The target is a bacterial toxin 50 domain-containing protein: MGNYTGGTAVNRQVSGDEIFYKYHGKDNRLGKTHNYVTQKQYTSEVELRNDLAILDEWGIEIDRVTTFRPPKGTWVSEGTAAKQVGDFTDEFRPGGGYQGLLDINNLPKSSWIRTDKLPEGFKQ

The starting binder is a nanobody: QLQLVESGGGLVQAGGSMRLSCAASGSFDIITEGWHRQAPGKQRELVAAIINGKLIYDDSVKGRFTISRDNTKNTVYLQMNSLKVEDTAVYYCARLVYDGGYDVYWGQGTQVTVSS

Structure prediction before any mutation:
Amino acid sequence: MGNYTGGTAVNRQVSGDEIFYKYHGKDNRLGKTHNYVTQKQYTSEVELRNDLAILDEWGIEIDRVTTFRPPKGTWVSEGTAAKQVGDFTDEFRPGGGYQGLLDINNLPKSSWIRTDKLPEGFKQ
Amino acid sequence: QLQLVESGGGLVQAGGSMRLSCAASGSFDIITEGWHRQAPGKQRELVAAIINGKLIYDDSVKGRFTISRDNTKNTVYLQMNSLKVEDTAVYYCARLVYDGGYDVYWGQGTQVTVSS
Repeated sequence: MGNYTGGTAVNRQVSGDEIFYKYHGKDNRLGKTHNYVTQKQYTSEVELRNDLAILDEWGIEIDRVTTFRPPKGTWVSEGTAAKQVGDFTDEFRPGGGYQGLLDINNLPKSSWIRTDKLPEGFKQ
Repeated sequence: QLQLVESGGGLVQAGGSMRLSCAASGSFDIITEGWHRQAPGKQRELVAAIINGKLIYDDSVKGRFTISRDNTKNTVYLQMNSLKVEDTAVYYCARLVYDGGYDVYWGQGTQVTVSS
């Protein structure tokens, strides 16, 4: 999972017009300890994993994306994802993509815009 | 705390077979599990892994080794066939868990010696 080690992190309040995306799997319960979002839309799993430094060894399935618009004043901690090197494998992912931390479970229901399944071509 | 116990190692003739077992005790969400090995004078290397149900093998063991899991016994196996002298190493089972961070737990290792 991305962290900000060696990168920058800034706490700020959103404008209310900002859109965030969470790429995730079917079971979102592990995601509650994993509240990371991005502002970039990705077209492939490889692109996403490299940008957000999401290692395969972490077992995070990615088959859908949830779109959020948090209300004005919502706090986000944001920066760029740090590189990751696998502790179990030799996997390396460079990071460098936008990464935000939102308390998704405490957002008002109206902030949850939609969840879309990713197309089969995304996994290529 | 997660504890891993390897068993099944020993001496075997080249061309032979051996099965390693790794039983886990403890209560963690297991993400990734598998086997590494370390030959004398070499760095530890990944042999085989199960990552969220997907099987990964080092090229040097593909077609000869099979990793599998028995969920009822919380045990992962490495079936090693057509063993070669170069497979001689200490074999370590390992499991990647998530508990507020990603941590790898290692077994103590079991010696596999392949004689010609």

All structures and outcomes here are computed, not measured. Numbering runs sequentially along each chain, without an antibody scheme, and residues are the binder's unless marked as the target's.

The nanobody surrounds the target's loop residue Phe88 with Thr32 (CDR1), Ala49 (CDR2), Ala94 and Val104 (CDR3), and framework residues His36 and Leu46. All three CDRs also meet a helical patch formed by target Glu57 and Trp58. This is our first working design.

How does a mutant with Ala94→Val and Tyr102→Trp compare with it? Ala94 touches target Phe88, and Tyr102, in CDR3, touches target Trp58.

Result: Predicted affinity falls short, and no reliable binding pose emerges. Either larger side chain might crowd the interface.

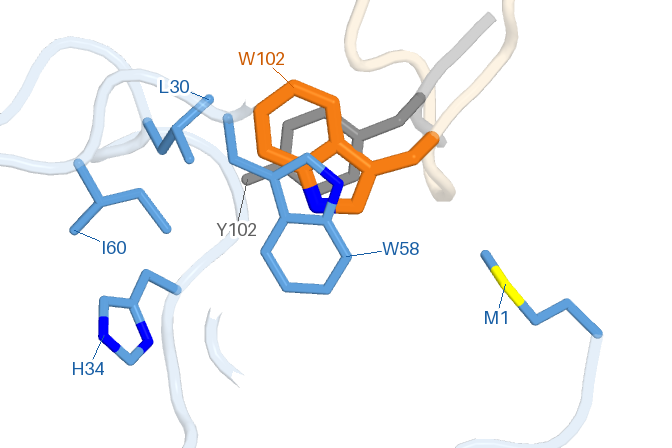
Tyr102→Trp near target His34, Trp58 and Ile60, with the old side chain gray, the new orange and target residues blue. Only one of the repeated predictions is pictured each time, with dashes for its possible hydrogen bonds; only those that persist from model to model count as bonds in the text.

Would you expect Tyr102→Gly, which removes the ring lying against target Trp58, to loosen the hold?

Result: Yes, the modelled hold loosens, leaving the placement uncertain. In this design, tyrosine's packing probably helps.

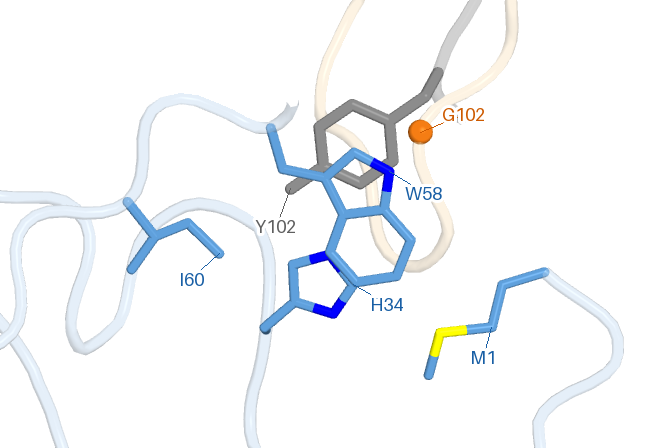
Tyr102→Gly near target His34, Trp58 and Ile60.

Which direction does binding move with Leu96→Tyr? This CDR3 leucine rests against target Glu57 and Trp58.

Result: Downward, in the prediction, with no dependable pose. A long, rigid ring may not fit where leucine does.

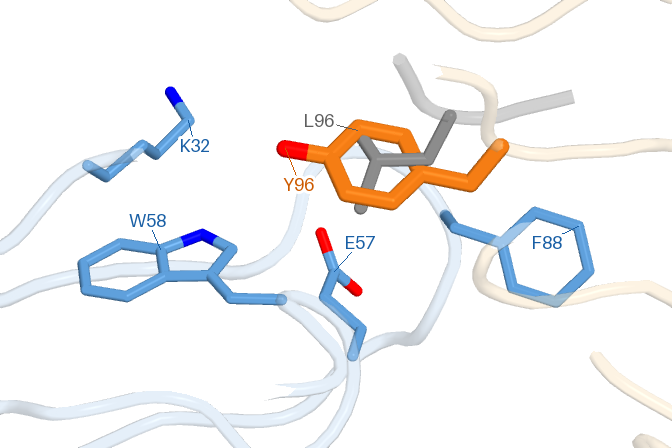
Leu96→Tyr near target Glu57, Trp58 and Phe88.

How do Thr32→Asn, Glu33→Asp and Val104→Ala fare together? Thr32 hydrogen-bonds to the backbone of target Glu57 and touches target Phe88, which Glu33 grazes. Val104 contacts target Asp87 and Phe88.

Result: The mutant trails in predicted affinity and has no clear placement. Packing around target Phe88 may suffer, though no single mutation can be blamed.

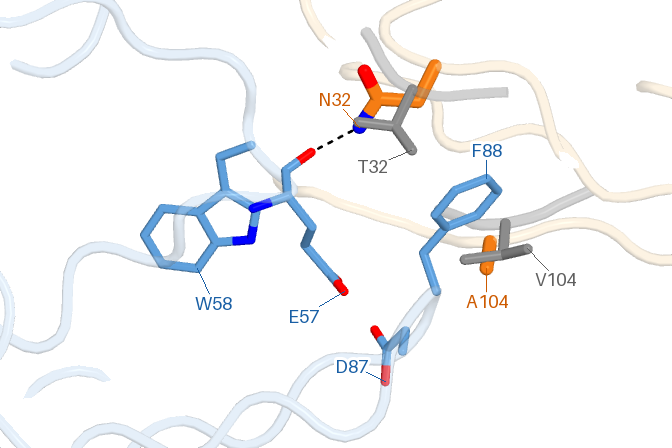
Thr32→Asn and Val104→Ala near target Glu57, Asp87 and Phe88.

Would Ile56→Lys weaken the grip? This CDR2 isoleucine has no lasting target contact.

Result: No, the predicted grip tightens, and this becomes the working design. Lys56 forms a salt bridge with target Asp90, so complementary charge is the likely benefit. Ile51 also gains packing against target Phe88 and Thr89, while His36 shifts its hydrogen bond from the backbone of target Phe88 to that of target Asp87.

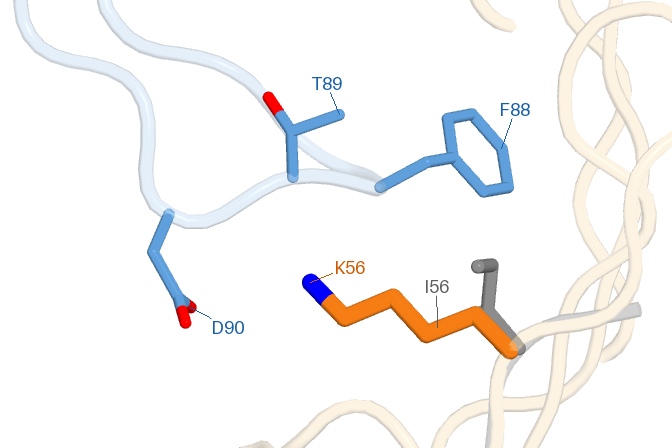
Ile56→Lys near target Phe88, Thr89 and Asp90, with the old binder laid onto the new pose.

Which way does binding go with Ala94→Val alone, against target Phe88?

Result: Sharply downward, as computed, without a settled pose. There seems to be little room for valine's extra methyl groups.

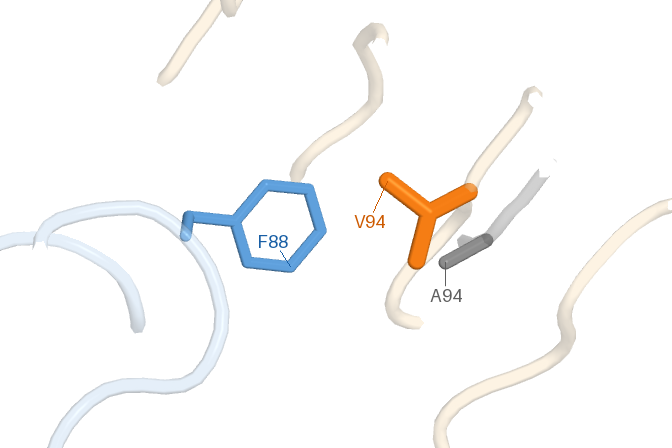
Ala94→Val beside target Phe88.

How does combining Ala94→Val, Gly101→Ile and Tyr102→Gly compare with the working design? Ala94 meets target Phe88, Gly101 has no steady partner, and Tyr102 now contacts target Trp58 and Ile60.

Result: Predicted affinity falls far short, and the placement is unresolved. Valine alone was similarly costly, so we learn little about the other mutations.

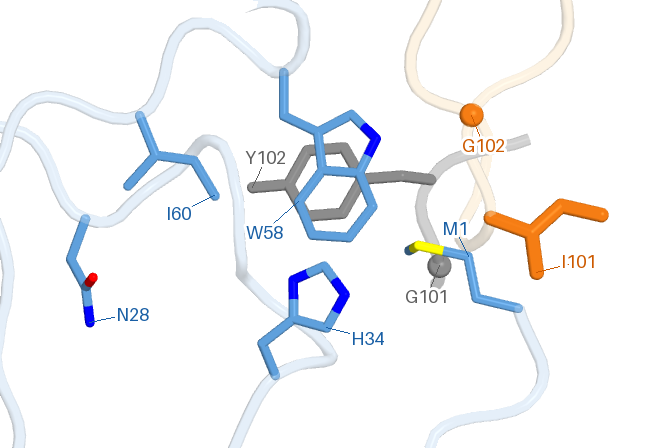
Tyr102→Gly and Gly101→Ile near target His34, Trp58 and Ile60.

Would Thr32→Met loosen the hold? Threonine links the backbone of target Glu57 with target Phe88.

Result: Yes, the modelled hold loosens greatly. The nanobody sits differently, with Met32 just brushing target Asp87. Methionine is longer and has no hydroxyl, which probably undoes that link.

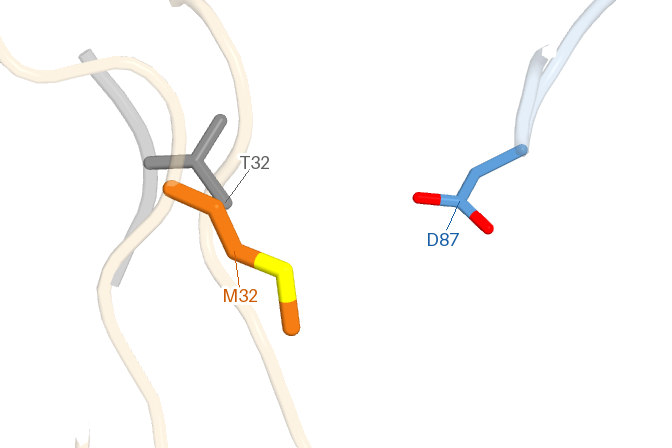
Thr32→Met near target Asp87, with the old binder laid onto the new pose.

Where does binding move with Ala94→Val, beside target Phe88, plus Gly101→Ile, at a position without regular contact?

Result: Predicted binding drops steeply, with no trustworthy pose. Isoleucine apparently cannot offset the valine.

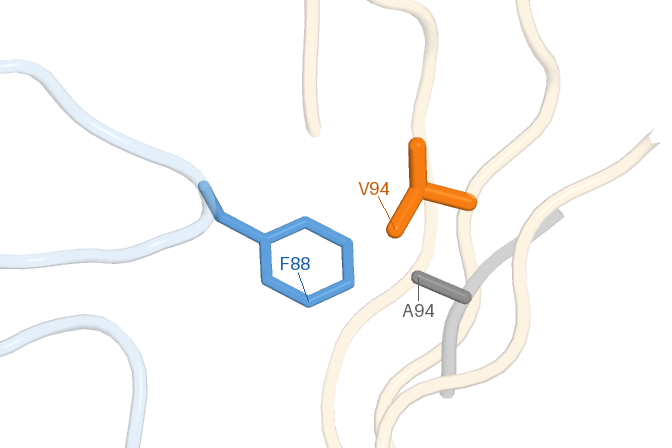
Ala94→Val beside target Phe88.

How does Thr32→Tyr measure up, replacing the threonine that touches target Glu57 and Phe88?

Result: It lags far behind in computed affinity and cannot be placed reliably. Tyrosine keeps a hydroxyl but holds it much farther out, suggesting that size matters here.

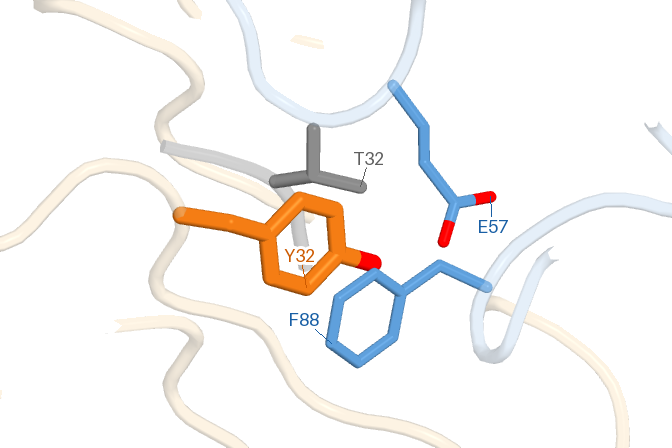
Thr32→Tyr near target Glu57 and Phe88.

Would you expect Ala49→Gln to weaken binding? This alanine also lies against target Phe88.

Result: Yes, predicted binding is far weaker and the pose uncertain. A longer, polar side chain probably suits this close nonpolar contact poorly.

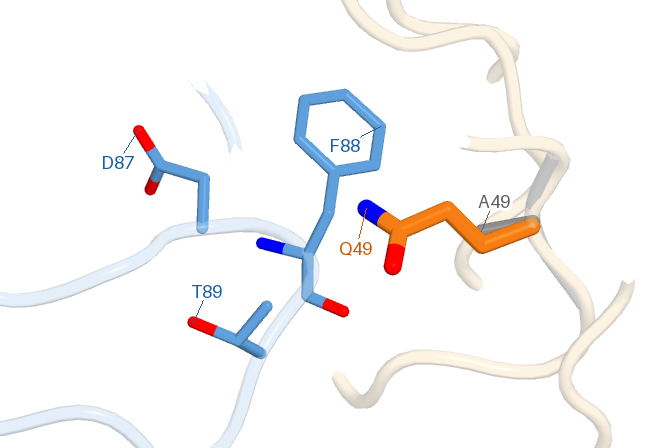
Ala49→Gln near target Asp87, Phe88 and Thr89, with the mutant laid onto the earlier pose.

Which direction do Glu33→Arg and Tyr98→Val take binding? Glu33 skims target Phe88, while Tyr98, initially hydrogen-bonded to target Thr33, now only grazes target His34.

Result: Far downward, in the model, with no convincing pose. Such light contacts do not explain so large a loss.

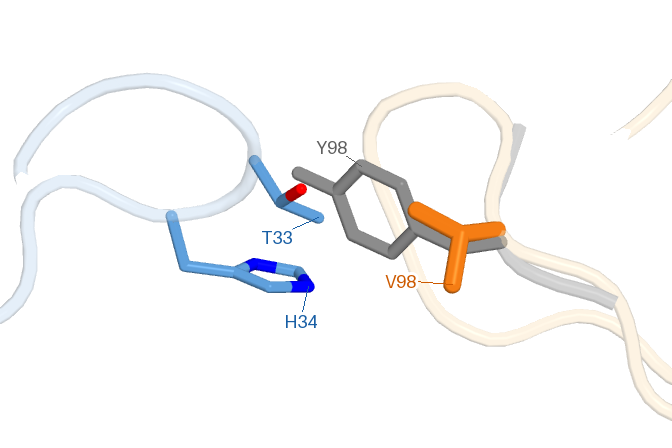
Tyr98→Val near target Thr33 and His34.

How does a mutant with Asn52→Val, Gly101→Ile and Val104→Thr compare? Asn52, in CDR2, touches target Gly59, Gly101 lacks a steady partner, and Val104 meets target Asp87 and Phe88.

Result: It leads in predicted affinity, and all three mutations join the working design. Val52 contacts target Glu57 and Gly59, and Ile101 brushes target Asn3. Thr104, shaped like valine, keeps the packing and adds a hydrogen bond to target Asp87. That bond plausibly helps, though its contribution is not isolated.

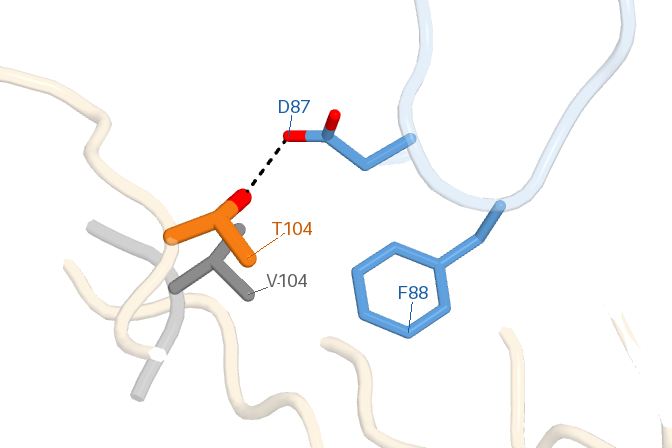
Val104→Thr near target Asp87 and Phe88.

Would Asp103→Asn loosen the hold? This CDR3 aspartate makes no consistent target contact.

Result: No, the predicted hold is about the same, and the working design keeps aspartate. Asparagine finds no partner either, so this charge seems to matter little.

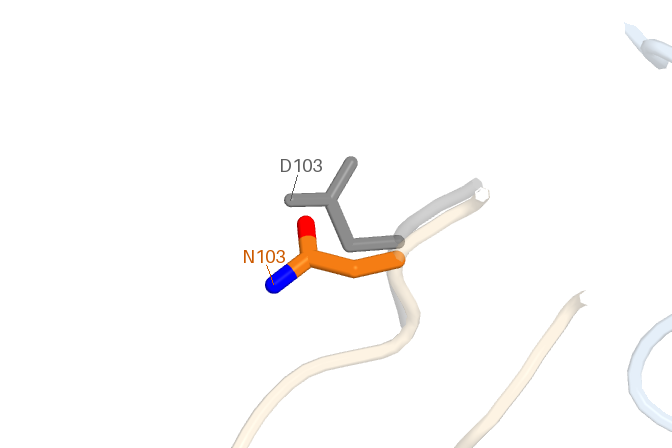
Asp103→Asn, with no target residue close enough to draw.

Which way does binding move with Ala94→Val in the current working design, where alanine still touches target Phe88?

Result: Downward, as modelled. Val94 does rest against target Phe88, but His36 and Thr104 lose their packing on it. Valine seems to fit at its neighbours' expense.

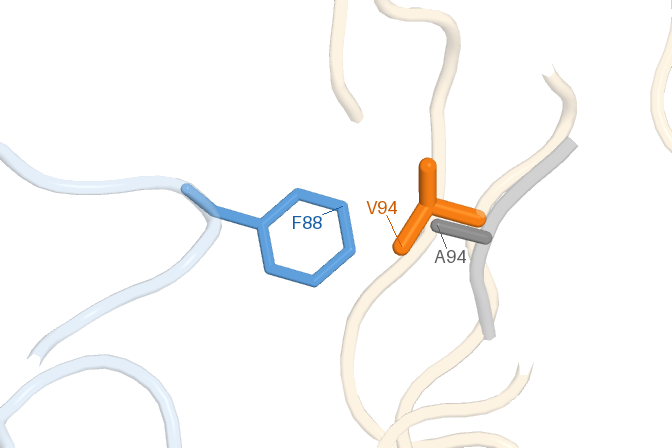
Ala94→Val beside target Phe88.

How do Thr32→Tyr, Ile51→Asn and Thr104→Tyr fare together? All three original residues touch target Phe88. Thr32 and Thr104 hydrogen-bond to target Glu57 and Asp87 respectively, and Ile51 also meets target Glu57 and Thr89.

Result: Predicted affinity falls far short, with no secure placement. Tyr32 was already very costly alone, and the other mutations may add crowding or remove nonpolar packing.

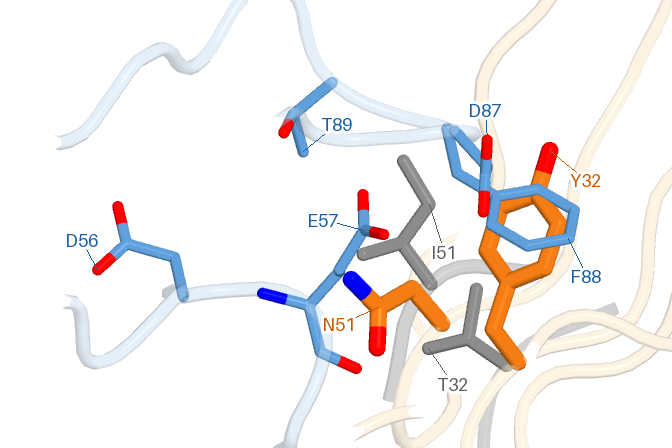
Ile51→Asn and Thr32→Tyr near target Glu57, Phe88 and Thr89, with the mutant laid onto the earlier pose.

Would Ala94→Leu with Tyr102→Ala slacken the grip? Ala94 adjoins target Phe88, and Tyr102 lies against target Trp58 and Ile60.

Result: Yes, the computed grip slackens greatly, and no clear pose emerges. Leucine probably crowds the site as valine seems to, though losing the tyrosine may contribute.

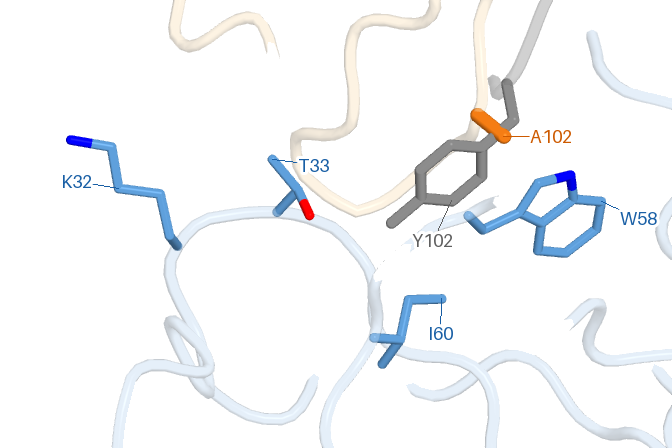
Tyr102→Ala near target Trp58 and Ile60.

Which direction does binding move with Ile31→Pro and Tyr102→Gly? Ile31, in CDR1, touches target Trp58, and Tyr102 touches target Trp58 and Ile60.

Result: Upward, in the prediction, and both mutations are kept. Pro31 maintains contact with target Trp58, which Gly102 scarcely reaches. Tyr98 now settles against target Trp58 and Ile60, and Thr32 gains packing on target Glu57. Tyr98 may be standing in for the missing ring. Since Tyr102→Gly alone was unfavorable earlier, its effect seems to depend on proline or the intervening mutations.

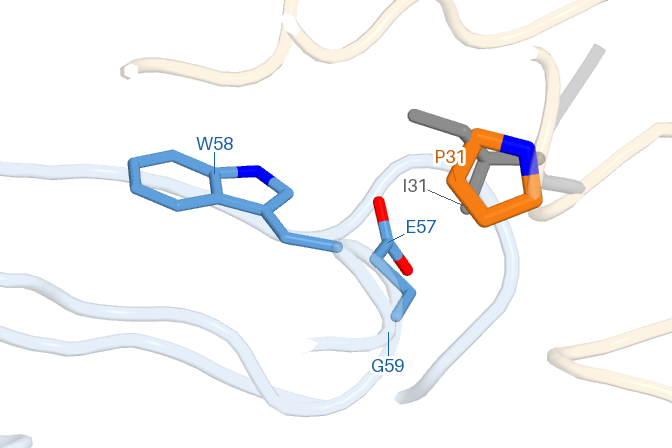
Ile31→Pro near target Glu57, Trp58 and Gly59.

The best design overall carries Ile31→Pro, Asn52→Val, Ile56→Lys, Gly101→Ile, Tyr102→Gly and Val104→Thr. It has a confidently modelled interface and is predicted to bind far better than the start. Its sequence is: QLQLVESGGGLVQAGGSMRLSCAASGSFDIPTEGWHRQAPGKQRELVAAIIVGKLKYDDSVKGRFTISRDNTKNTVYLQMNSLKVEDTAVYYCARLVYDGIGDTYWGQGTQVTVSS

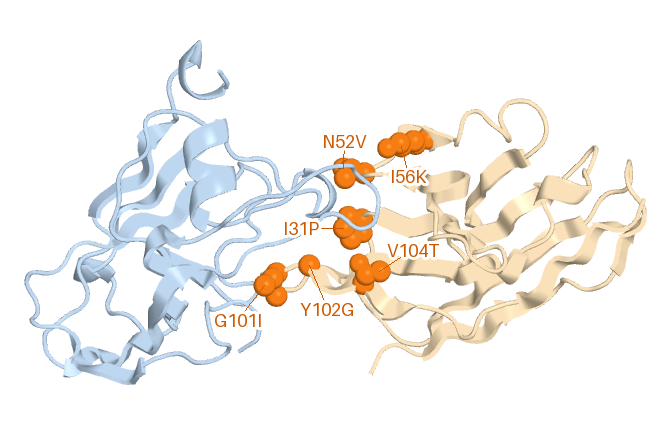
The final complex, with the target pale blue, the binder pale orange and side chains that differ from the start as orange spheres.

Above all, the predictions favor a close-fitting pocket for target Phe88. Keep alanine at 49 and 94 and threonine at 32, supported by His36, Leu46 and Ile51. At 104, threonine offers both packing and a hydrogen bond to target Asp87.

Around target Glu57 and Trp58, they favor largely nonpolar cover, supplied by Pro31, Val52, Leu96, Tyr98 and Ile101, with a tyrosine from either 98 or 102 against the tryptophan. Polar contacts complete the interface, with Asp29 pairing with target Arg29 and Asp99 hydrogen-bonding to target His34. Lysine is favored at 56, although its salt bridge is not among the final contacts.

The predictions argue against larger side chains at 32, 49, 94 and 96, and against removing the ring at 102 when nothing takes its place.